Q: The target is 4a-hydroxytetrahydrobiopterin dehydratase, with this sequence: MILKELLPYIEKELENFKDWKASEKSITKAFIFDSHINALKFVEAVSLEAISRESFPEIKLSYEKVELAFFSENDSDVFKQIDFIKKIEQFCDCYGLKFAPEKNI

The starting minibinder is: SKNLSKKELKKFDKYAAEARKLLLKVAHEIRKEFKDHKAAREEFEGKFLDVLAEYKAAKAELDPDALKEVIKEFKALLKEVRAKGKALRQ

The two are predicted to dock like this:
């Protein structure tokens, strides 16, 4: 887990990207694509980037939806995860994002 | 764990609040100053994490004098970040 005091820093660094949720345990987002094949291609792109960075989020692929979760074991994880998230945000639009999923209360 | 008097606890809370503001300021300044300089950014992120470990230890021990030292270290690191950022822009 990371220090609670780092949460405002994470939120600030990610403020221009929609729907990332940060906690002491993880940083997460759900992506919706226009097709299963494009969601699968996105998963491949994320996985190749993870190999290159030696940093692996949990990836859940369900139909057209991909959920990413970056689990934090210590405070040093935060900087690498932010960099990886920013890289993902640079390329995620290439795979036909439809829209962010609506939140049901 | 250490039991603090009311006076010592007020001092601890004061220093903890100041340290929290500084840690956020330093973290943000590192990313801002070294946006296009990955090696410098990683160097200073390492230094930040070293001071952050001291902050964690000082909080766990309820040690206001250790927090006061952490505050000094964050301030020194902030000056270092700004000086290096300035040098890289020349």

A: All structures and outcomes here are computed predictions, not experimental measurements.

Q: Is the L49P variant predicted to bind better than the starting design, worse, or the same?

A: Far worse. The binder's L49, in helix 2, rests against the target's D75, S76 and F79, and with proline no reliable complex is predicted. Proline probably both removes that packing and disturbs the helix. The start remains the working design.

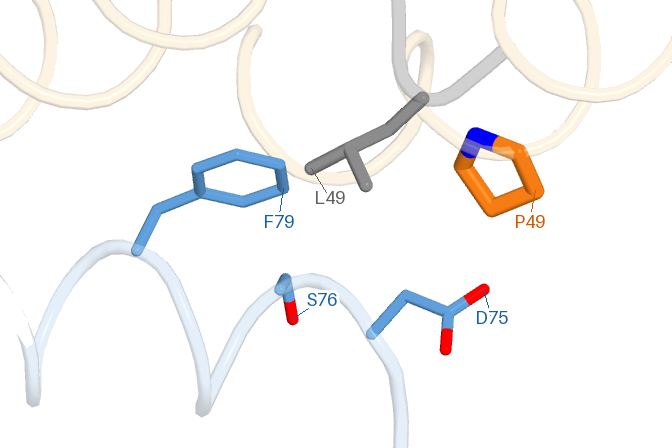
L49P beside target D75, S76 and F79, with the old side chain gray, the new one orange and target residues blue. Dashes in these pictures mark polar contacts in a single prediction; the text counts only contacts that most of the models share.

Q: If R31K were the only difference from the working design, would predicted binding remain the same?

A: No, it would decrease. The binder's R31, in helix 1, hydrogen-bonds to target Y9, lies against Y9 and E13, and forms a salt bridge with D83, though it sits near the positive K86. Lysine keeps the E13 and D83 contacts, and binder H28 gains one with target K12. Losing the hold on Y9 with nothing to replace it may be the cost. R31 stays.

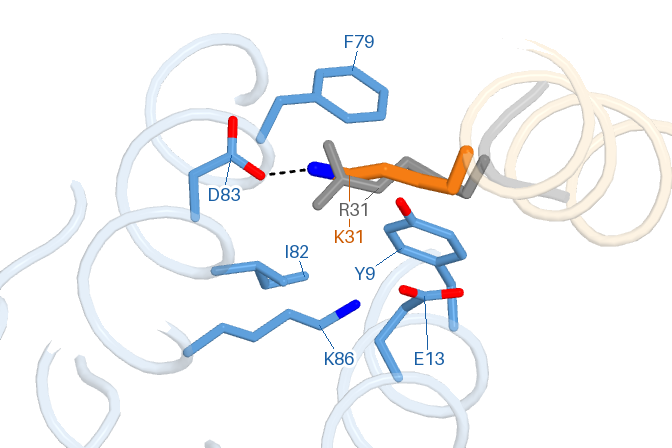
R31K with target Y9, E13, F79, I82, D83 and K86.

Q: Would the variant with R31Y and F48L be expected to bind less well than the working design?

A: Yes, much weaker binding is predicted. The binder sits differently, with Y31 only grazing target D75 and S76. Its F48, in helix 2, had covered target L6 and F79, whereas the smaller leucine finds no lasting partner. Either mutation could be responsible, and neither is kept.

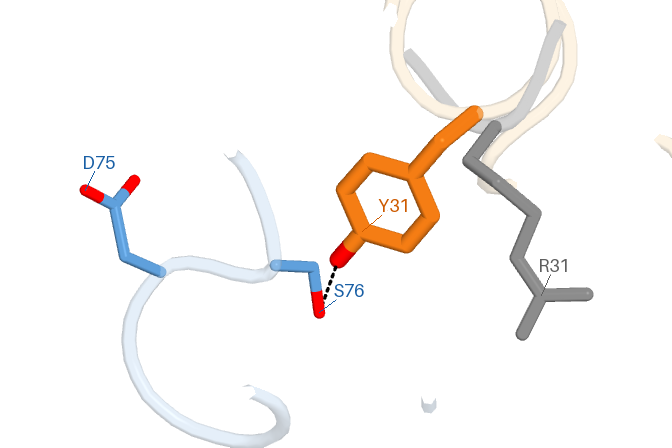
R31Y near target D75 and S76, with the old binder superimposed on the new pose.

Q: I need a binder at least as good as the working design. Does L23N with A27P clear that bar?

A: No, it is predicted to fall far short. In binder helix 1, L23 contacts target E5 and A27 contacts target Y9, but the variant has no dependable placement. The mutations trade a hydrophobic side chain for a polar one and constrain the backbone, and this variant cannot separate those effects. The pair is dropped.

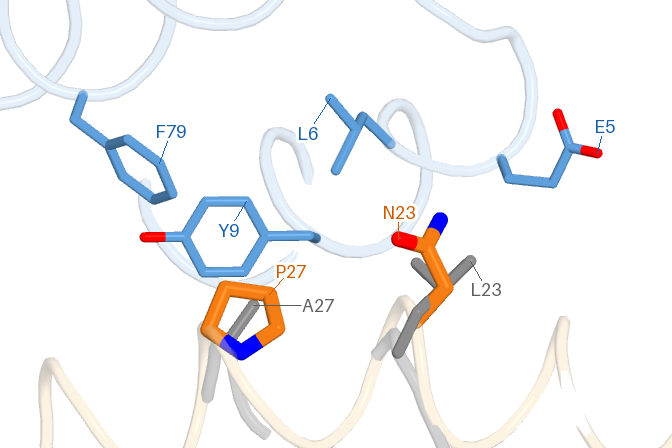
L23N and A27P overlaid on the earlier pose, with target E5, L6, Y9 and F79.

Q: How does A27R compare with the working design: better, worse, or the same?

A: Far worse, by prediction. The binder's small A27 fits against target Y9, and with arginine no convincing complex emerges. There is probably too little room for a long, charged side chain, so A27 stays.

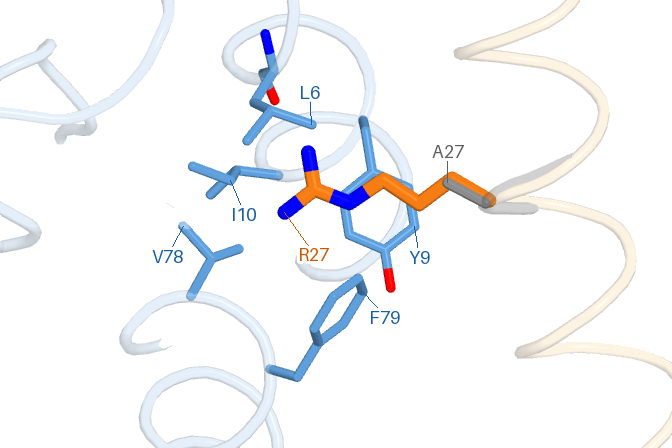
A27R overlaid on the earlier pose, with target L6, Y9, I10, V78 and F79.

Q: With E45I as the only change, would predicted binding stay the same?

A: No, it is predicted to drop sharply. Position 45, in binder helix 2, touches target F79 with either side chain, so the contacts don't explain the drop. Perhaps a branched, nonpolar residue suits this spot less than a long, flexible one with a charged tip. E45 stays.

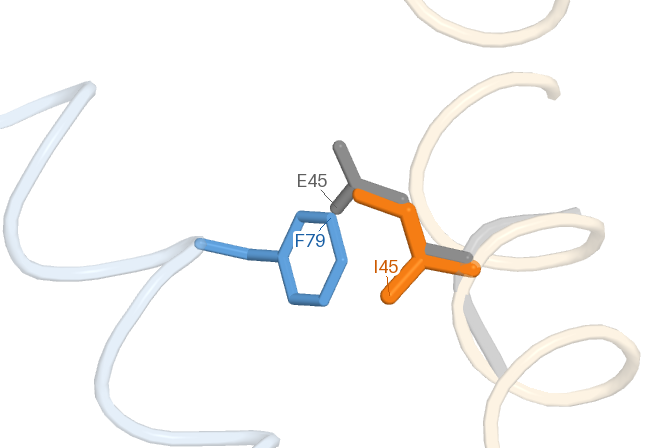
E45I beside target F79.

Q: Is H28L with R31E expected to bind less well than the working design?

A: No, better binding is predicted. In binder helix 1, H28 only brushes target Y9, K12 and E13, while leucine settles against Y9 and K12. Binder E31 gives up arginine's links to target Y9 and D83 and touches E13 despite their shared negative charge, but the positive charge near target K86 is gone. Leucine's packing may outweigh the losses, though neither mutation is isolated. Both enter the working design.

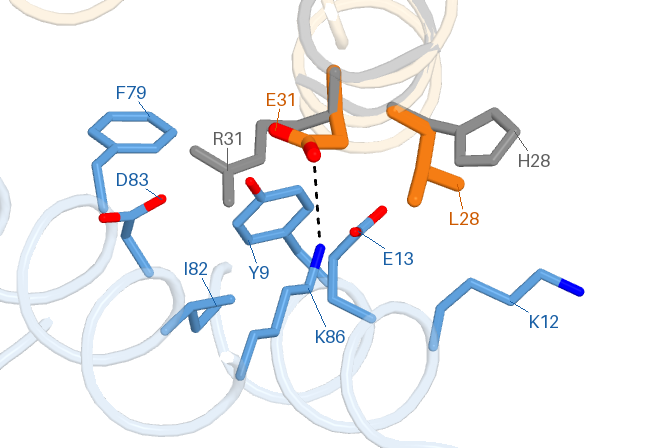
H28L and R31E with target Y9, K12, E13, F79, I82, D83 and K86.

Q: Does A27P alone at least match this new working design?

A: Yes, and it is predicted to surpass it. Alanine reaches only target Y9, while proline reaches both Y9 and F79, although binder E31 stops packing against target E13. Proline often strains helices, but its compact ring plausibly fits well against these aromatic side chains. Its earlier pairing with L23N may have suffered from that mutation or from the different neighbours at 28 and 31. A27P is carried forward.

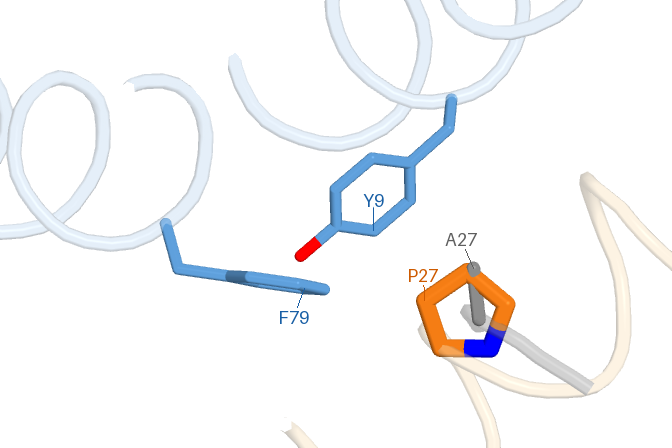
A27P beside target Y9 and F79.

Q: Is Y55F with K56L better, worse, or the same for modelled binding?

A: It is predicted to be far worse, with no trustworthy bound arrangement. In binder helix 2, Y55 lies against target L3 and E5 and hydrogen-bonds to E5, while K56 touches L3 and forms a salt bridge with D75. The mutations remove both the hydroxyl and the positive charge, suggesting that at least one polar link matters. Neither is kept.

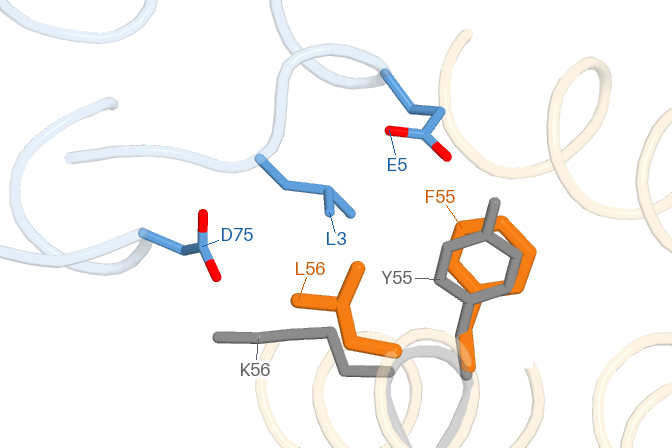
Y55F and K56L overlaid on the earlier pose, with target L3, E5 and D75.

Q: If Y55K were the sole difference, would computed binding be unchanged?

A: No, predicted binding would fall greatly, and the binder has no clear position on the target. Lysine could in principle pair with target E5, but it lacks the ring that covers L3 and E5. Opposite charge alone seems a poor substitute, so Y55 stays.

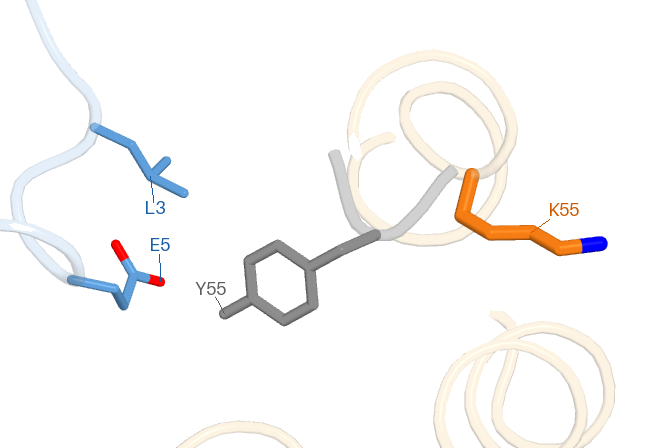
Y55K overlaid on the earlier pose, with target L3 and E5.

Q: Would weaker binding be expected from L28Q?

A: Yes, weaker binding is predicted. In the working design, binder L28 spans target Y9, K12 and E13, whereas glutamine keeps only Y9. Leucine probably suits the ring and the carbon stems of those charged residues better than a polar amide does. L28 stays.

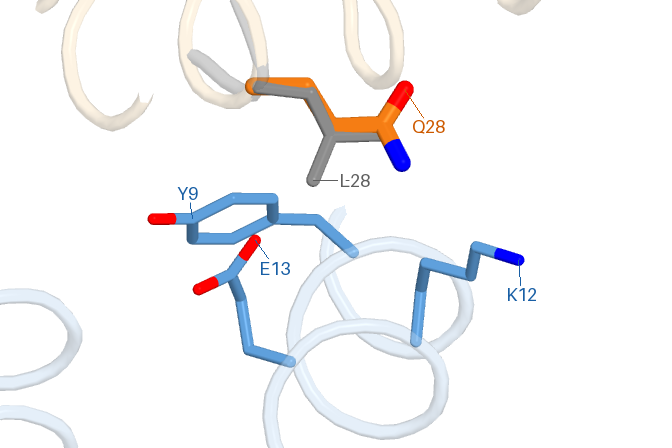
L28Q with target Y9, K12 and E13.

Q: I want to lose nothing against the working design. Does P27I meet that standard?

A: No, its predicted binding falls far short. Isoleucine still touches target Y9 and F79, but nearby contacts shift. Binder L28 loses target E13, and binder E31 exchanges its salt bridge with target K86 for packing against Y9 and E13. The bulkier side chain may push helix 1 out of its favored fit. P27 stays.

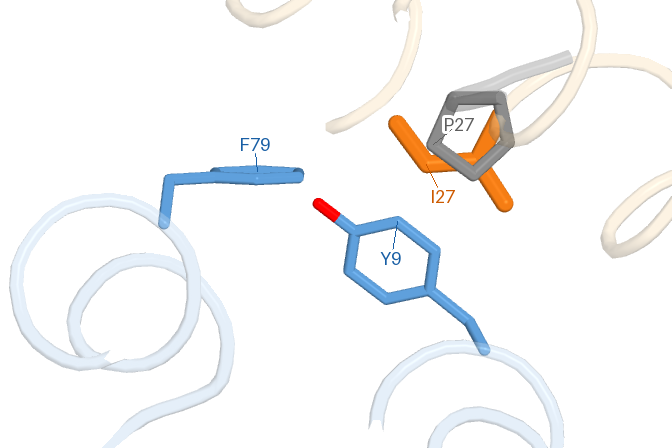
P27I beside target Y9 and F79.

Q: Does E45D come out better, worse, or the same?

A: Far worse in the predictions, which give no reliable complex. Aspartate keeps the charge of binder E45 but is one carbon shorter, so it may not reach target F79, and it is also less favorable in a helix. E45 stays.

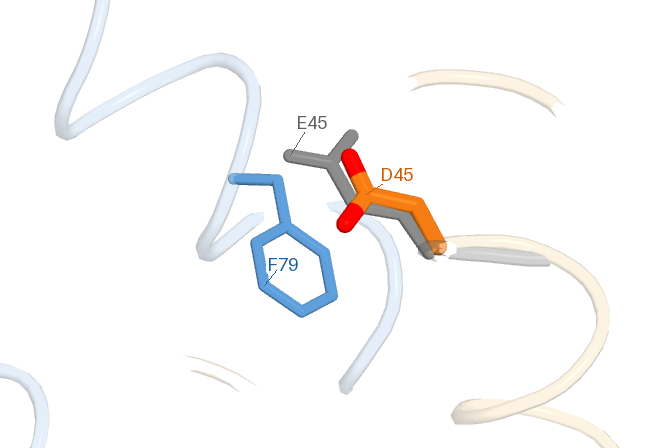
E45D overlaid on the earlier pose, with target F79.

Q: If D13N and D50A were the only differences, would modelled binding remain the same?

A: Yes, it is predicted to remain about the same. The binder's positions 13, in helix 1, and 50, in helix 2, make no persistent contact with the target before or after, which probably explains why removing their charges matters little. The working design keeps both aspartates.

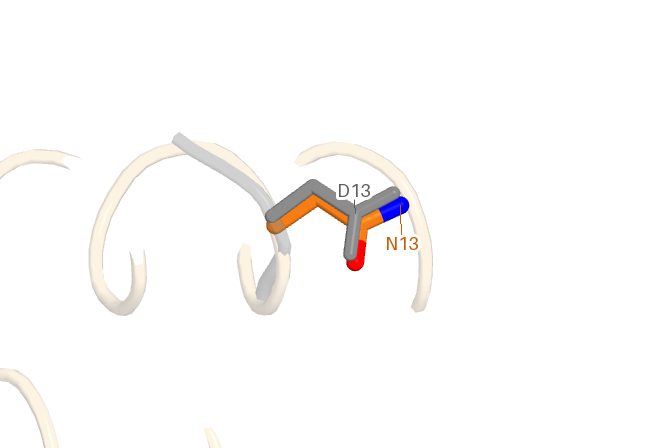
D13N, with no target residue near enough to be drawn.

Q: Would E31L be expected to bind less well than the working design?

A: Yes, much weaker binding is expected. Binder E31 forms a salt bridge with target K86, despite lying near the negative E13. Leucine only skims those two, and binder L28 also loses target E13. This charged patch appears to offer little to a hydrophobic side chain, so E31 stays.

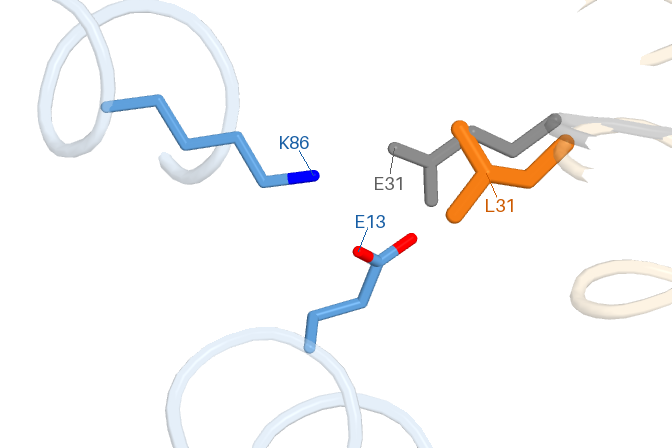
E31L with target E13 and K86.

Q: Is the E45R variant at least as good as the working design?

A: Yes, and it is predicted to be better. Arginine keeps the contact with target F79 and adds a salt bridge to target D83, so its long stem and positive tip both seem useful. Meanwhile binder E31 loses its bridge to target K86 and now lies near the negative D83 instead of E13. The new pairing apparently outweighs that cost, and E45R joins the working design.

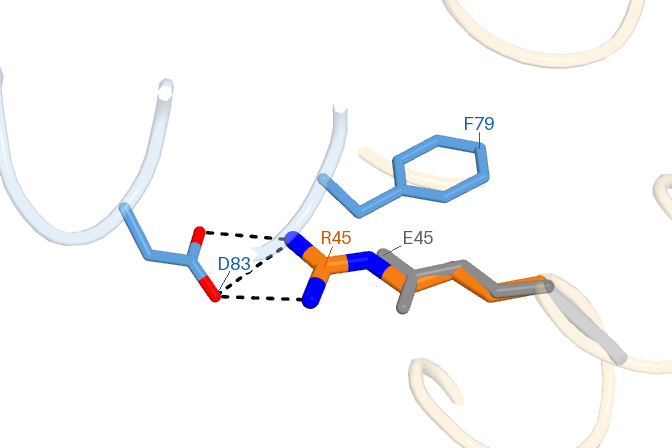
E45R with target F79 and D83.

Q: Is F48M with L49Q better than that design, worse, or the same?

A: Far worse by prediction, with no credible docked structure. Binder F48 covers target L6 and F79, and binder L49 meets D75, S76 and F79. Replacing a ring with a flexible chain and a leucine with an amide probably weakens this hydrophobic patch, though each mutation's share is unknown. Both are dropped.

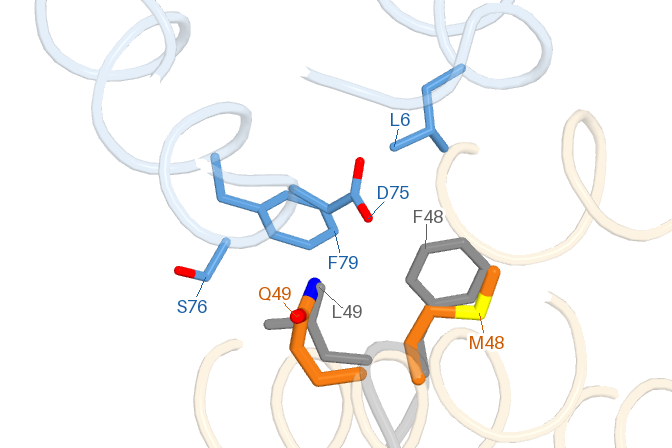
F48M and L49Q overlaid on the earlier pose, with target L6, D75, S76 and F79.

Q: With only E31R changed, would computed binding hold steady?

A: No, it is predicted to decrease greatly. Binder E31 lies near target D83, so reversing its charge looks attractive, yet no dependable complex results. Arginine bridged to D83 from here in the starting design, but binder positions 27, 28 and 45 have since changed. It might now repel binder R45 or compete with it for D83. E31 stays.

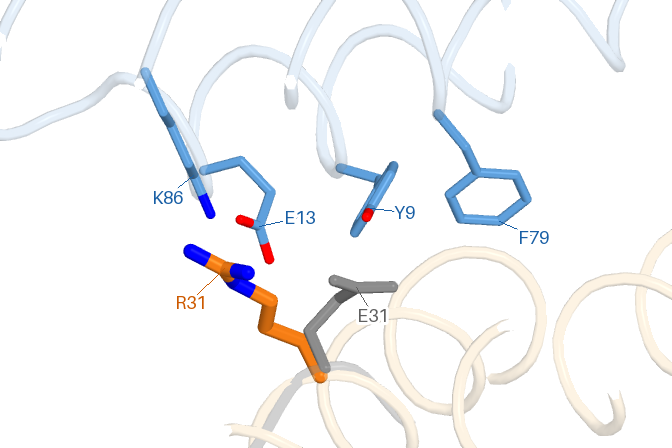
E31R overlaid on the earlier pose, with target Y9, E13, F79 and K86.

Q: Which design is best overall?

A: The working design with A27P, H28L, R31E and E45R. It is predicted to bind far better than the start, and its interface is modelled with confidence. Its sequence is: SKNLSKKELKKFDKYAAEARKLLLKVPLEIEKEFKDHKAAREEFRGKFLDVLAEYKAAKAELDPDALKEVIKEFKALLKEVRAKGKALRQ

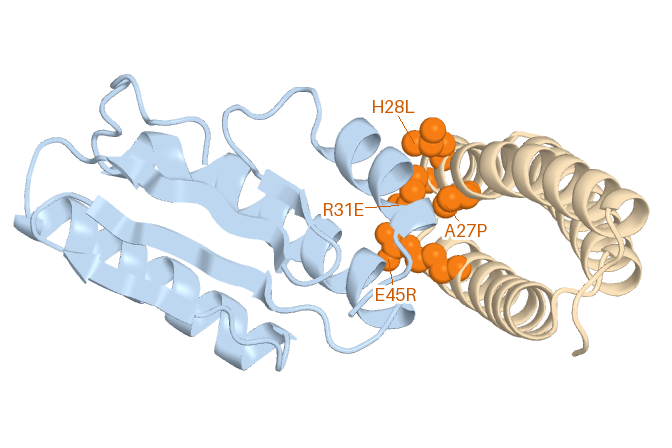
The final complex, with the target pale blue, the binder pale orange and side chains that differ from the start as orange spheres.

Q: What does this target want from a binder?

A: The predictions favor close, nonpolar packing around the target's Y9 and F79. On binder helix 1, that means a compact proline at 27 touching both rings and a leucine at 28 across target Y9, K12 and E13. Binder L24 adds contact with target P8 and Y9, and binder R20 and L23 with E5, though their individual worth is untested.

On binder helix 2, they favor hydrophobic F48 and L49 around target F79, and a long, positive R45 that also reaches D83. Binder Y55 offers target E5 a ring and a hydroxyl, L52 lies against target L3 and D75, and K56 and K59 pair with target D75 and E5 respectively.

They disfavor bulk at binder position 27, glutamine at 28, isoleucine or aspartate at 45, proline at 49 and lysine at 55. At 31, glutamate fares better than leucine or arginine once the neighbours have changed, even with a like charge nearby, so a charge is best judged together with the residues around it.